# Designing a minibinder against a PepSY domain-containing protein

The target is a PepSY domain-containing protein.

Target sequence: MRLIFALFSLLPLQALASADCPVYPKSEWAAEETLKKALTDEGYSIKKFKVDGNCYEMYGRNKEGKKVEIYFDTKTLAIIKAEGLKD

Starting binder: QNYEELLREFKRLERNNPKARQLLRFFERVLRRIRRRAARRGGGSGEREEIEALAEAIQFAFLAEQLRKLKKQKKQQ

Computed backbone of the complex, before any changes:
Amino acid sequence: MRLIFALFSLLPLQALASADCPVYPKSEWAAEETLKKALTDEGYSIKKFKVDGNCYEMYGRNKEGKKVEIYFDTKTLAIIKAEGLKD
Amino acid sequence: QNYEELLREFKRLERNNPKARQLLRFFERVLRRIRRRAARRGGGSGEREEIEALAEAIQFAFLAEQLRKLKKQKKQQ
């Protein structure tokens, strides 16, 4: 009996992270508080903040009160992905 | 956020620290983008302009933290 294969059907659609962020050792990550302070200084309100895969993720509102979801590189704090959300 | 003060501090450290030189060059690029954006528009253009402004503010906060780390290393002489 041989292996005949439906190999690629076993791949989970593990697009669990909503954005692709580079991987770094934790010792290289920028401080979460630096990012949070920058966001609030710009008038953003943070409703949720978490590590999502290899990204920092913020869900909240911009200074006009519009819902936003933004993903950040954990080392450089560059914006990887930003989305407006419906109220 | 005092860009002039932060820039002066990086310039002070540049002589003895290659990382400070790298960070200074990055800082000057960020400032140039901020100035170009301000000159380019008379009446903001919504989400894209706001996200770009946010990115630049975050980059400034990141640079301030990197400066703090460099100063901390200098005190360990």

All structures and binding outcomes here are computed predictions, not measurements.

## Trial 1: glycine in place of Ala55

Does this swap in the binder's third helix strengthen its hold on the target?

Result: Yes, predicted binding strengthens, and this design becomes the incumbent, the best so far. Ala55 rests against target Ile79, which glycine only grazes. Binder Ile51 now reaches that residue, binder Ile58 meets target Leu39, and binder Gln59 hydrogen-bonds to the backbone of target Thr76. Removing a methyl group may let the helix settle closer.

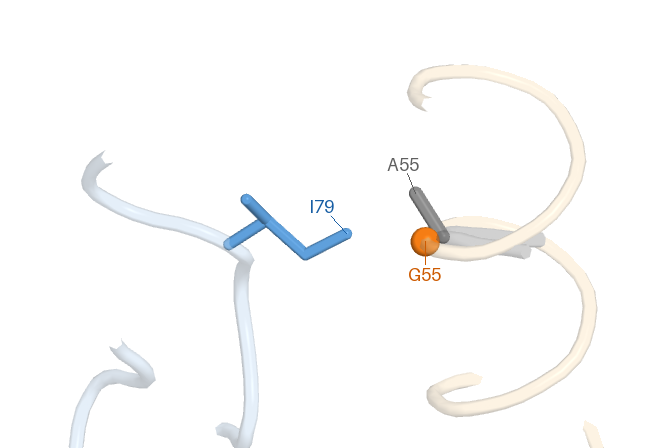
Glycine in place of Ala55, with the old side chain gray, the new residue orange and target Ile79 blue. Only one of the repeated predictions is pictured each time, with dashes for its possible hydrogen bonds; the text follows the consensus of the predictions, so the two can differ.

## Trial 2: tyrosine in place of Ile58

Does this swap reduce binding?

Result: Yes, predicted binding falls sharply. Ile58 nestles among target Leu35, Ala38, Leu39, Phe72 and Leu77, whereas the variant cannot be placed reliably. This hydrophobic pocket probably cannot accommodate a bulky ring with a polar tip.

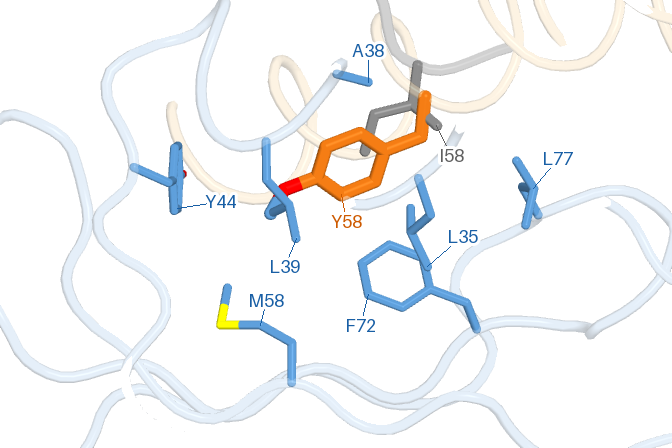
Tyrosine in place of Ile58, near target Leu35, Ala38, Leu39, Phe72 and Leu77.

## Trial 3: glutamate in place of Gln22, alanine in place of Gly43, histidine in place of Phe62

Do these swaps loosen the binder's hold?

Result: Yes, the modelled hold is far weaker, with no dependable bound arrangement. In the incumbent, Gln22 brushes target Lys75, loop residue Gly43 makes no lasting contact, and Phe62 lies against target Ala30 and Leu77. No single swap can be blamed.

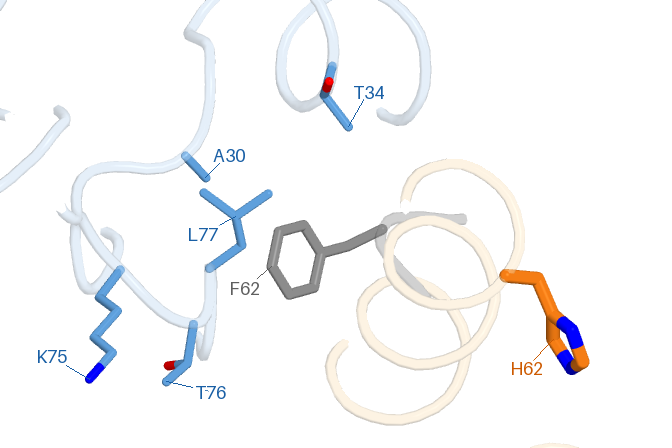
Histidine in place of Phe62, overlaid on the earlier pose near target Ala30, Thr76 and Leu77.

## Trial 4: threonine in place of Glu50, leucine in place of Ile58

Would these swaps leave binding unaffected?

Result: No, binding is predicted to drop. Glu50 hydrogen-bonds to target Tyr44 and Asn62, which the shorter threonine hardly reaches. Leu58 stays in the pocket but trades target Leu39 and Leu77 for Ile79. Binder Gln59 loses its hydrogen bond and Phe62 its packing. Either swap could be responsible.

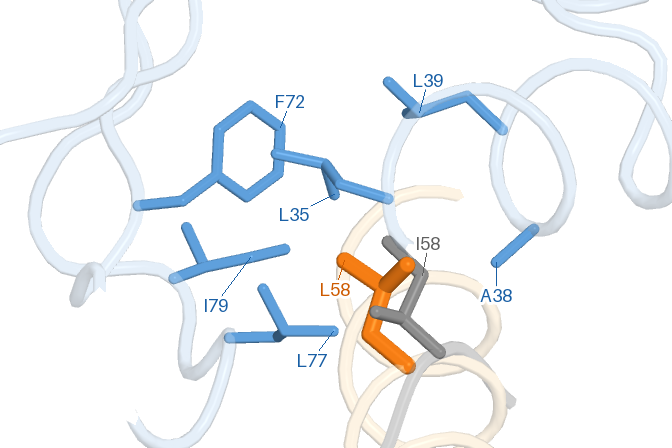
Leucine in place of Ile58, near target Leu35, Leu39, Phe72, Leu77 and Ile79.

## Trial 5: glutamate in place of Arg48

Does this swap strengthen the hold?

Result: No, predicted binding stays roughly where it was, and the incumbent keeps Arg48. Neither side chain engages the target from this third-helix position, which may explain why reversing the charge matters little.

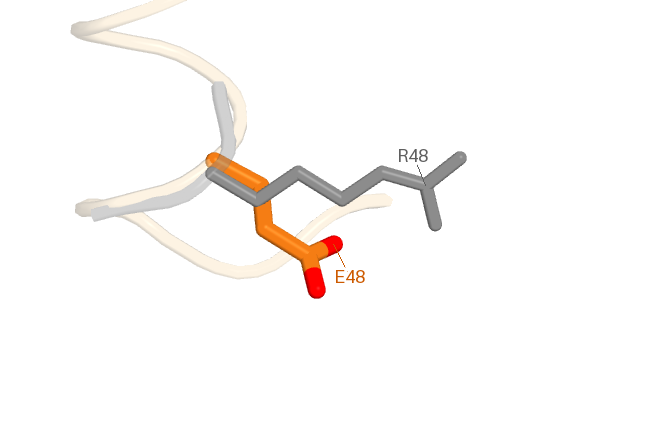
Glutamate in place of binder Arg48.

## Trial 6: alanine in place of Leu23, glutamine in place of Glu28

Do these swaps reduce binding?

Result: Yes, they reduce computed binding. Neither second-helix position has a steady target partner before or after, yet binder Gln59 loses its hydrogen bond to target Thr76. The effect may travel through the binder's fold.

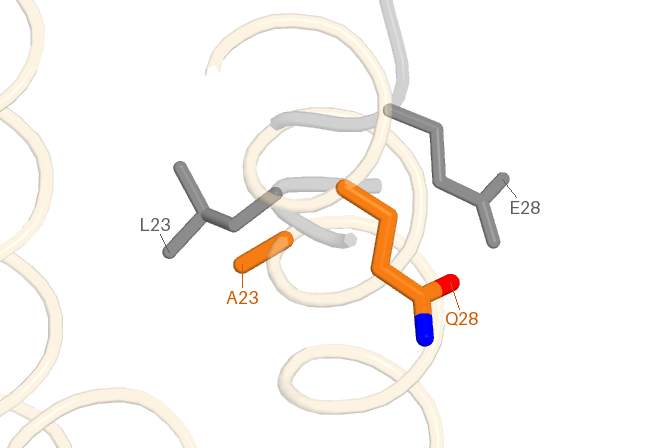
Alanine in place of binder Leu23 and glutamine in place of Glu28.

## Trial 7: leucine in place of Gln22, asparagine in place of Glu50, tyrosine in place of Leu54

Do these swaps weaken the grip on the target?

Result: Yes, the predicted grip weakens greatly, and no trustworthy complex emerges. Gln22 only skims target Lys75, but Glu50 bonds to target Tyr44 and Asn62, and Leu54 fits against target Leu39, Glu42, Tyr44 and Ile79. Crowding by tyrosine and lost hydrogen bonds are both plausible causes.

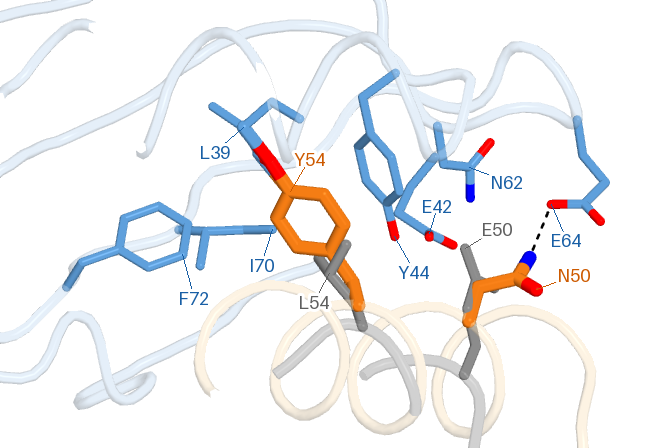
Tyrosine in place of Leu54 and asparagine in place of Glu50, near target Leu39, Glu42, Tyr44 and Asn62.

## Trial 8: histidine in place of Phe26, tyrosine in place of Ile51

Is it true that these swaps would leave binding unaffected?

Result: Yes, predicted binding is essentially unaffected, so the incumbent stays. His26 gives up phenylalanine's contact with target Thr76. Tyr51 keeps target Ala82 and exchanges Ile79 for Ile70, while binder Ile58 and Gln59 shed some packing. The swaps may each be tolerated, or may offset one another.

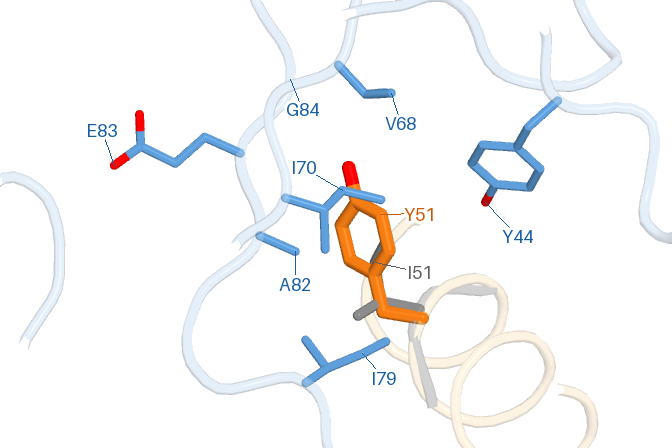
Tyrosine in place of Ile51, near target Ile70, Ile79 and Ala82.

## Trial 9: asparagine in place of Leu23

Does this swap strengthen binding?

Result: No, modelled binding gets weaker. Neither residue consistently touches the target, so the contacts offer no explanation. Leucine may support the binder's hydrophobic core in a way polar asparagine cannot.

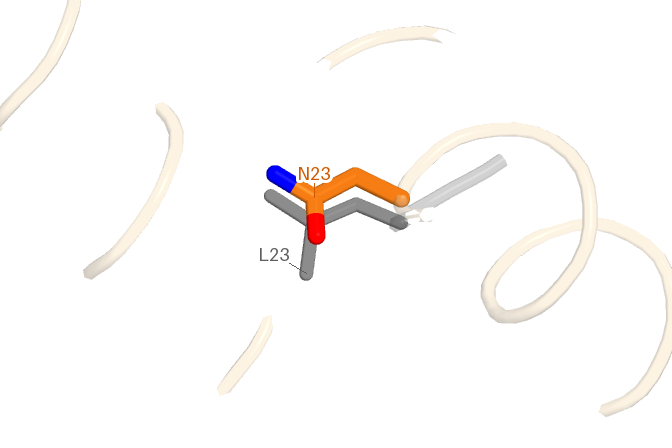
Asparagine in place of binder Leu23.

## Trial 10: alanine in place of Glu14, glutamine in place of Phe26, leucine in place of Phe27

Do these swaps reduce binding?

Result: No, predicted binding increases, and all three enter the incumbent. Position 14 in the first helix and position 27 in the second remain without steady target partners. Position 26 loses target Thr76, binder Ile58 loses target Ala38 and Leu39, and binder Gln59 loses target Ala78. These contacts do not explain the gain, and no swap can be credited alone.

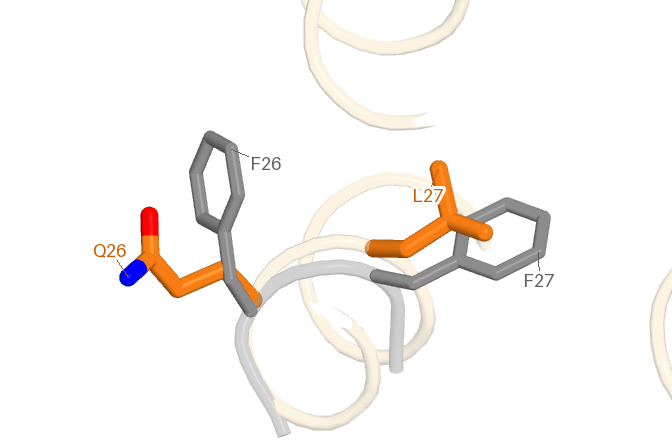
Glutamine in place of Phe26 and leucine in place of Phe27, with the old binder overlaid on the new pose.

## Trial 11: proline in place of Glu50, alanine in place of Leu54, methionine in place of Phe62

Do these swaps loosen the hold?

Result: Yes, the computed hold is reduced. Pro50 loses the hydrogen bonds to target Tyr44 and Asn62, Ala54 no longer reaches target Leu39 or Ile79, and Met62 loses target Ala30. Proline may also distort the helix. Packing regained by binder Ile58 and Gln59 apparently cannot compensate.

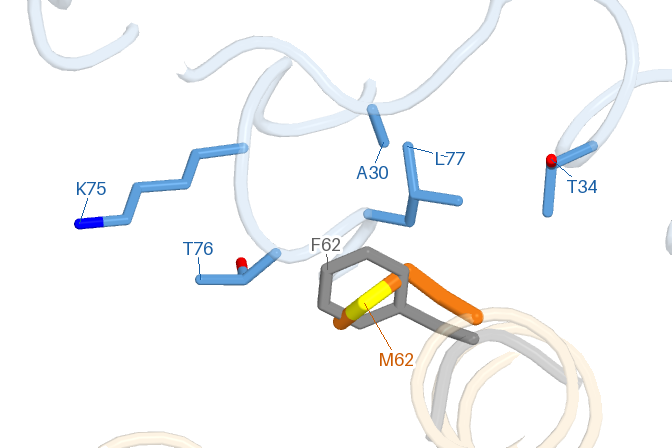
Methionine in place of Phe62, near target Ala30, Thr76 and Leu77.

## Trial 12: valine in place of Ile34

Would this swap leave binding unchanged?

Result: No, binding is expected to rise, and Val34 joins the incumbent. Neither residue holds a target contact. However, binder Gln26 now rests on target Thr76 and hydrogen-bonds to its backbone, while binder Phe62 leaves that residue and binder Ile58 regains target Ala38. The smaller side chain may adjust how the second helix sits.

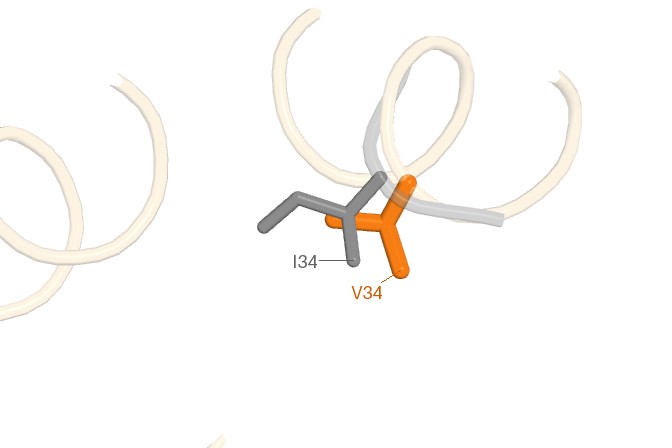
Valine in place of Ile34, with the old binder overlaid on the new pose.

## Trial 13: asparagine in place of Leu23

Does this swap strengthen the current incumbent's hold?

Result: No, predicted binding gets much weaker. Position 23 still lacks a target partner, but binder Gln26 loses target Thr76 and binder Ile58 loses target Leu39. Together with trials 6 and 9, this suggests a structural role for Leu23.

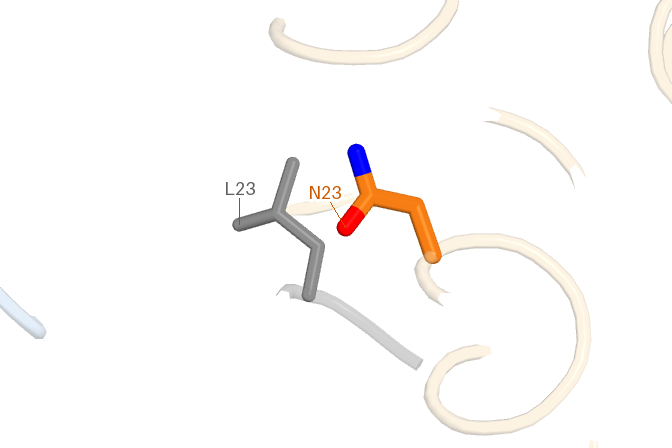
Asparagine in place of binder Leu23.

## Trial 14: histidine in place of Phe62

Does this swap reduce binding?

Result: Yes, it reduces predicted binding. Phe62 lies against target Ala30, Thr34 and Leu77. Histidine keeps only Leu77 of these, adding target Thr76 and a hydrogen bond to the backbone of target Lys75. Meanwhile, binder Gln26 loses target Thr76 and binder Ile58 loses target Leu39. The new bond seemingly does not repay these losses.

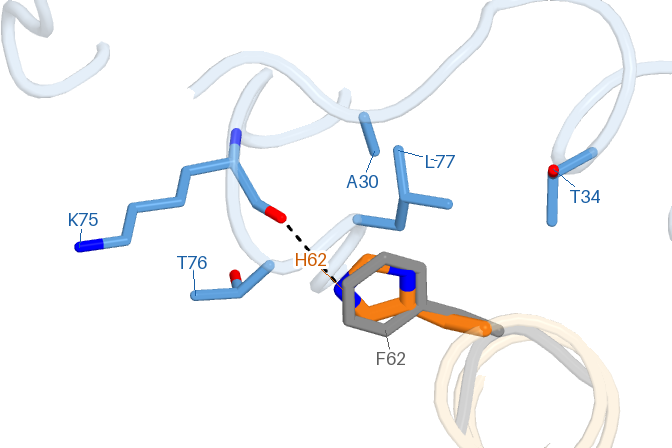
Histidine in place of Phe62, near target Ala30, Thr34, Lys75, Thr76 and Leu77.

## Trial 15: serine in place of Gly46

Does this swap weaken the binder's grip?

Result: Yes, the modelled grip weakens. Neither residue engages the target, yet binder Gln26 parts from target Thr76 and binder Ile58 from target Leu39. Glycine may allow a backbone shape early in the third helix that serine disfavors.

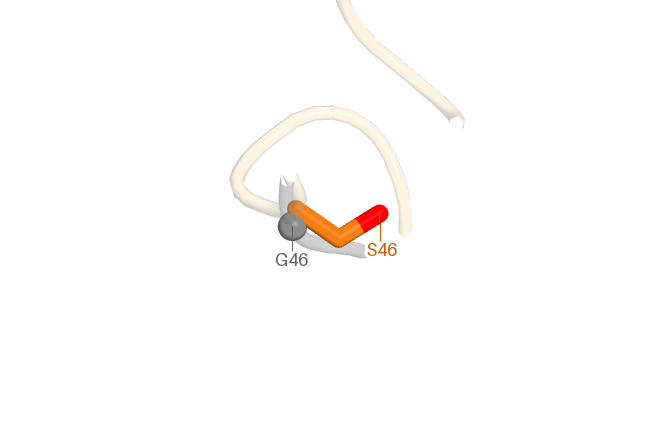
Serine in place of binder Gly46.

## Trial 16: glutamine in place of Lys19

Is it true that this swap would leave binding unaffected?

Result: No, binding is predicted to drop. This second-helix position makes no lasting target contact with either side chain. Binder Phe62 loses target Thr34, but the contacts give no clear reason for the decline.

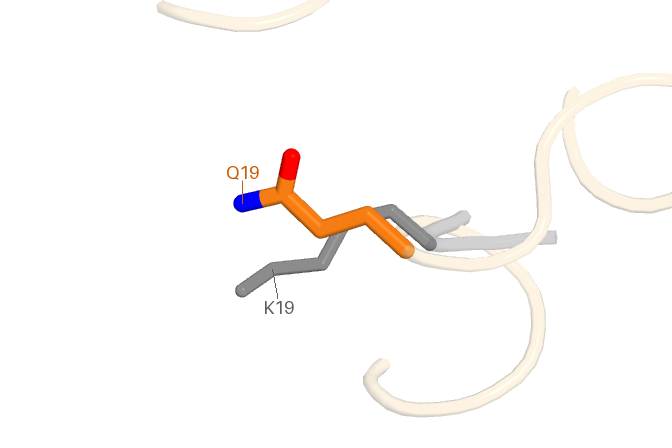
Glutamine in place of binder Lys19.

## Trial 17: leucine in place of Gln26, histidine in place of Phe62

Do these swaps strengthen the hold?

Result: Yes, predicted binding strengthens, and both enter the incumbent. Leu26 gives up glutamine's hydrogen bond but stays against target Thr76. His62 again trades target Ala30 and Thr34 for Thr76 and the Lys75 backbone bond. Only Leu26 separates this design from trial 14, so leucine helps when histidine is present, perhaps by preserving packing that glutamine loses. Leu26 with Phe62 is untested.

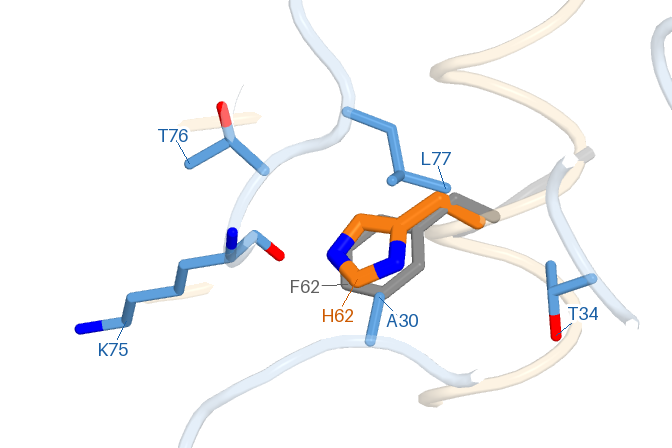
Histidine in place of Phe62, near target Ala30, Thr34, Lys75, Thr76 and Leu77.

## The final design

Trial 17 gives the best design, predicted to bind far better than the start. It carries Ala14, Leu26, Leu27, Val34, Gly55 and His62.

Final sequence: QNYEELLREFKRLARNNPKARQLLRLLERVLRRVRRRAARRGGGSGEREEIEALGEAIQFAHLAEQLRKLKKQKKQQ

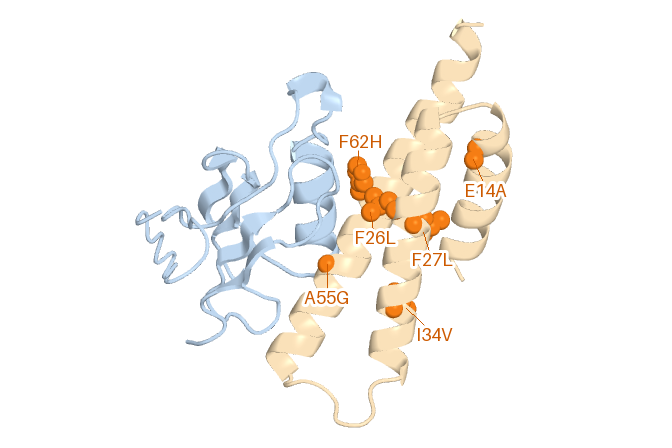
The final complex, with the target pale blue, the binder pale orange and changed side chains as orange spheres.

## What this target wants

The predictions favor an interface carried by the binder's third helix. Medium-sized aliphatic side chains form its center: Leu54 against target Leu39, Tyr44 and Ile79, and Ile58 in the pocket around target Leu35, Phe72 and Leu77. Binder Ile51 extends this packing, and glycine is preferred to alanine at 55.

Around that center, the favored design makes polar contacts. Binder Glu47 forms a salt bridge with target Lys66, binder Glu50 hydrogen-bonds to target Tyr44 and Asn62, and binder Gln59 to the backbone of target Thr76. Binder position 62 suits phenylalanine, or histidine when paired with Leu26.

The predictions argue against tyrosine at 58 and, less certainly because the swaps come in groups, against replacing Glu50 or resizing Leu54. They also favor keeping binder Lys19, Leu23 and Gly46, which matter despite making no steady contact with the target.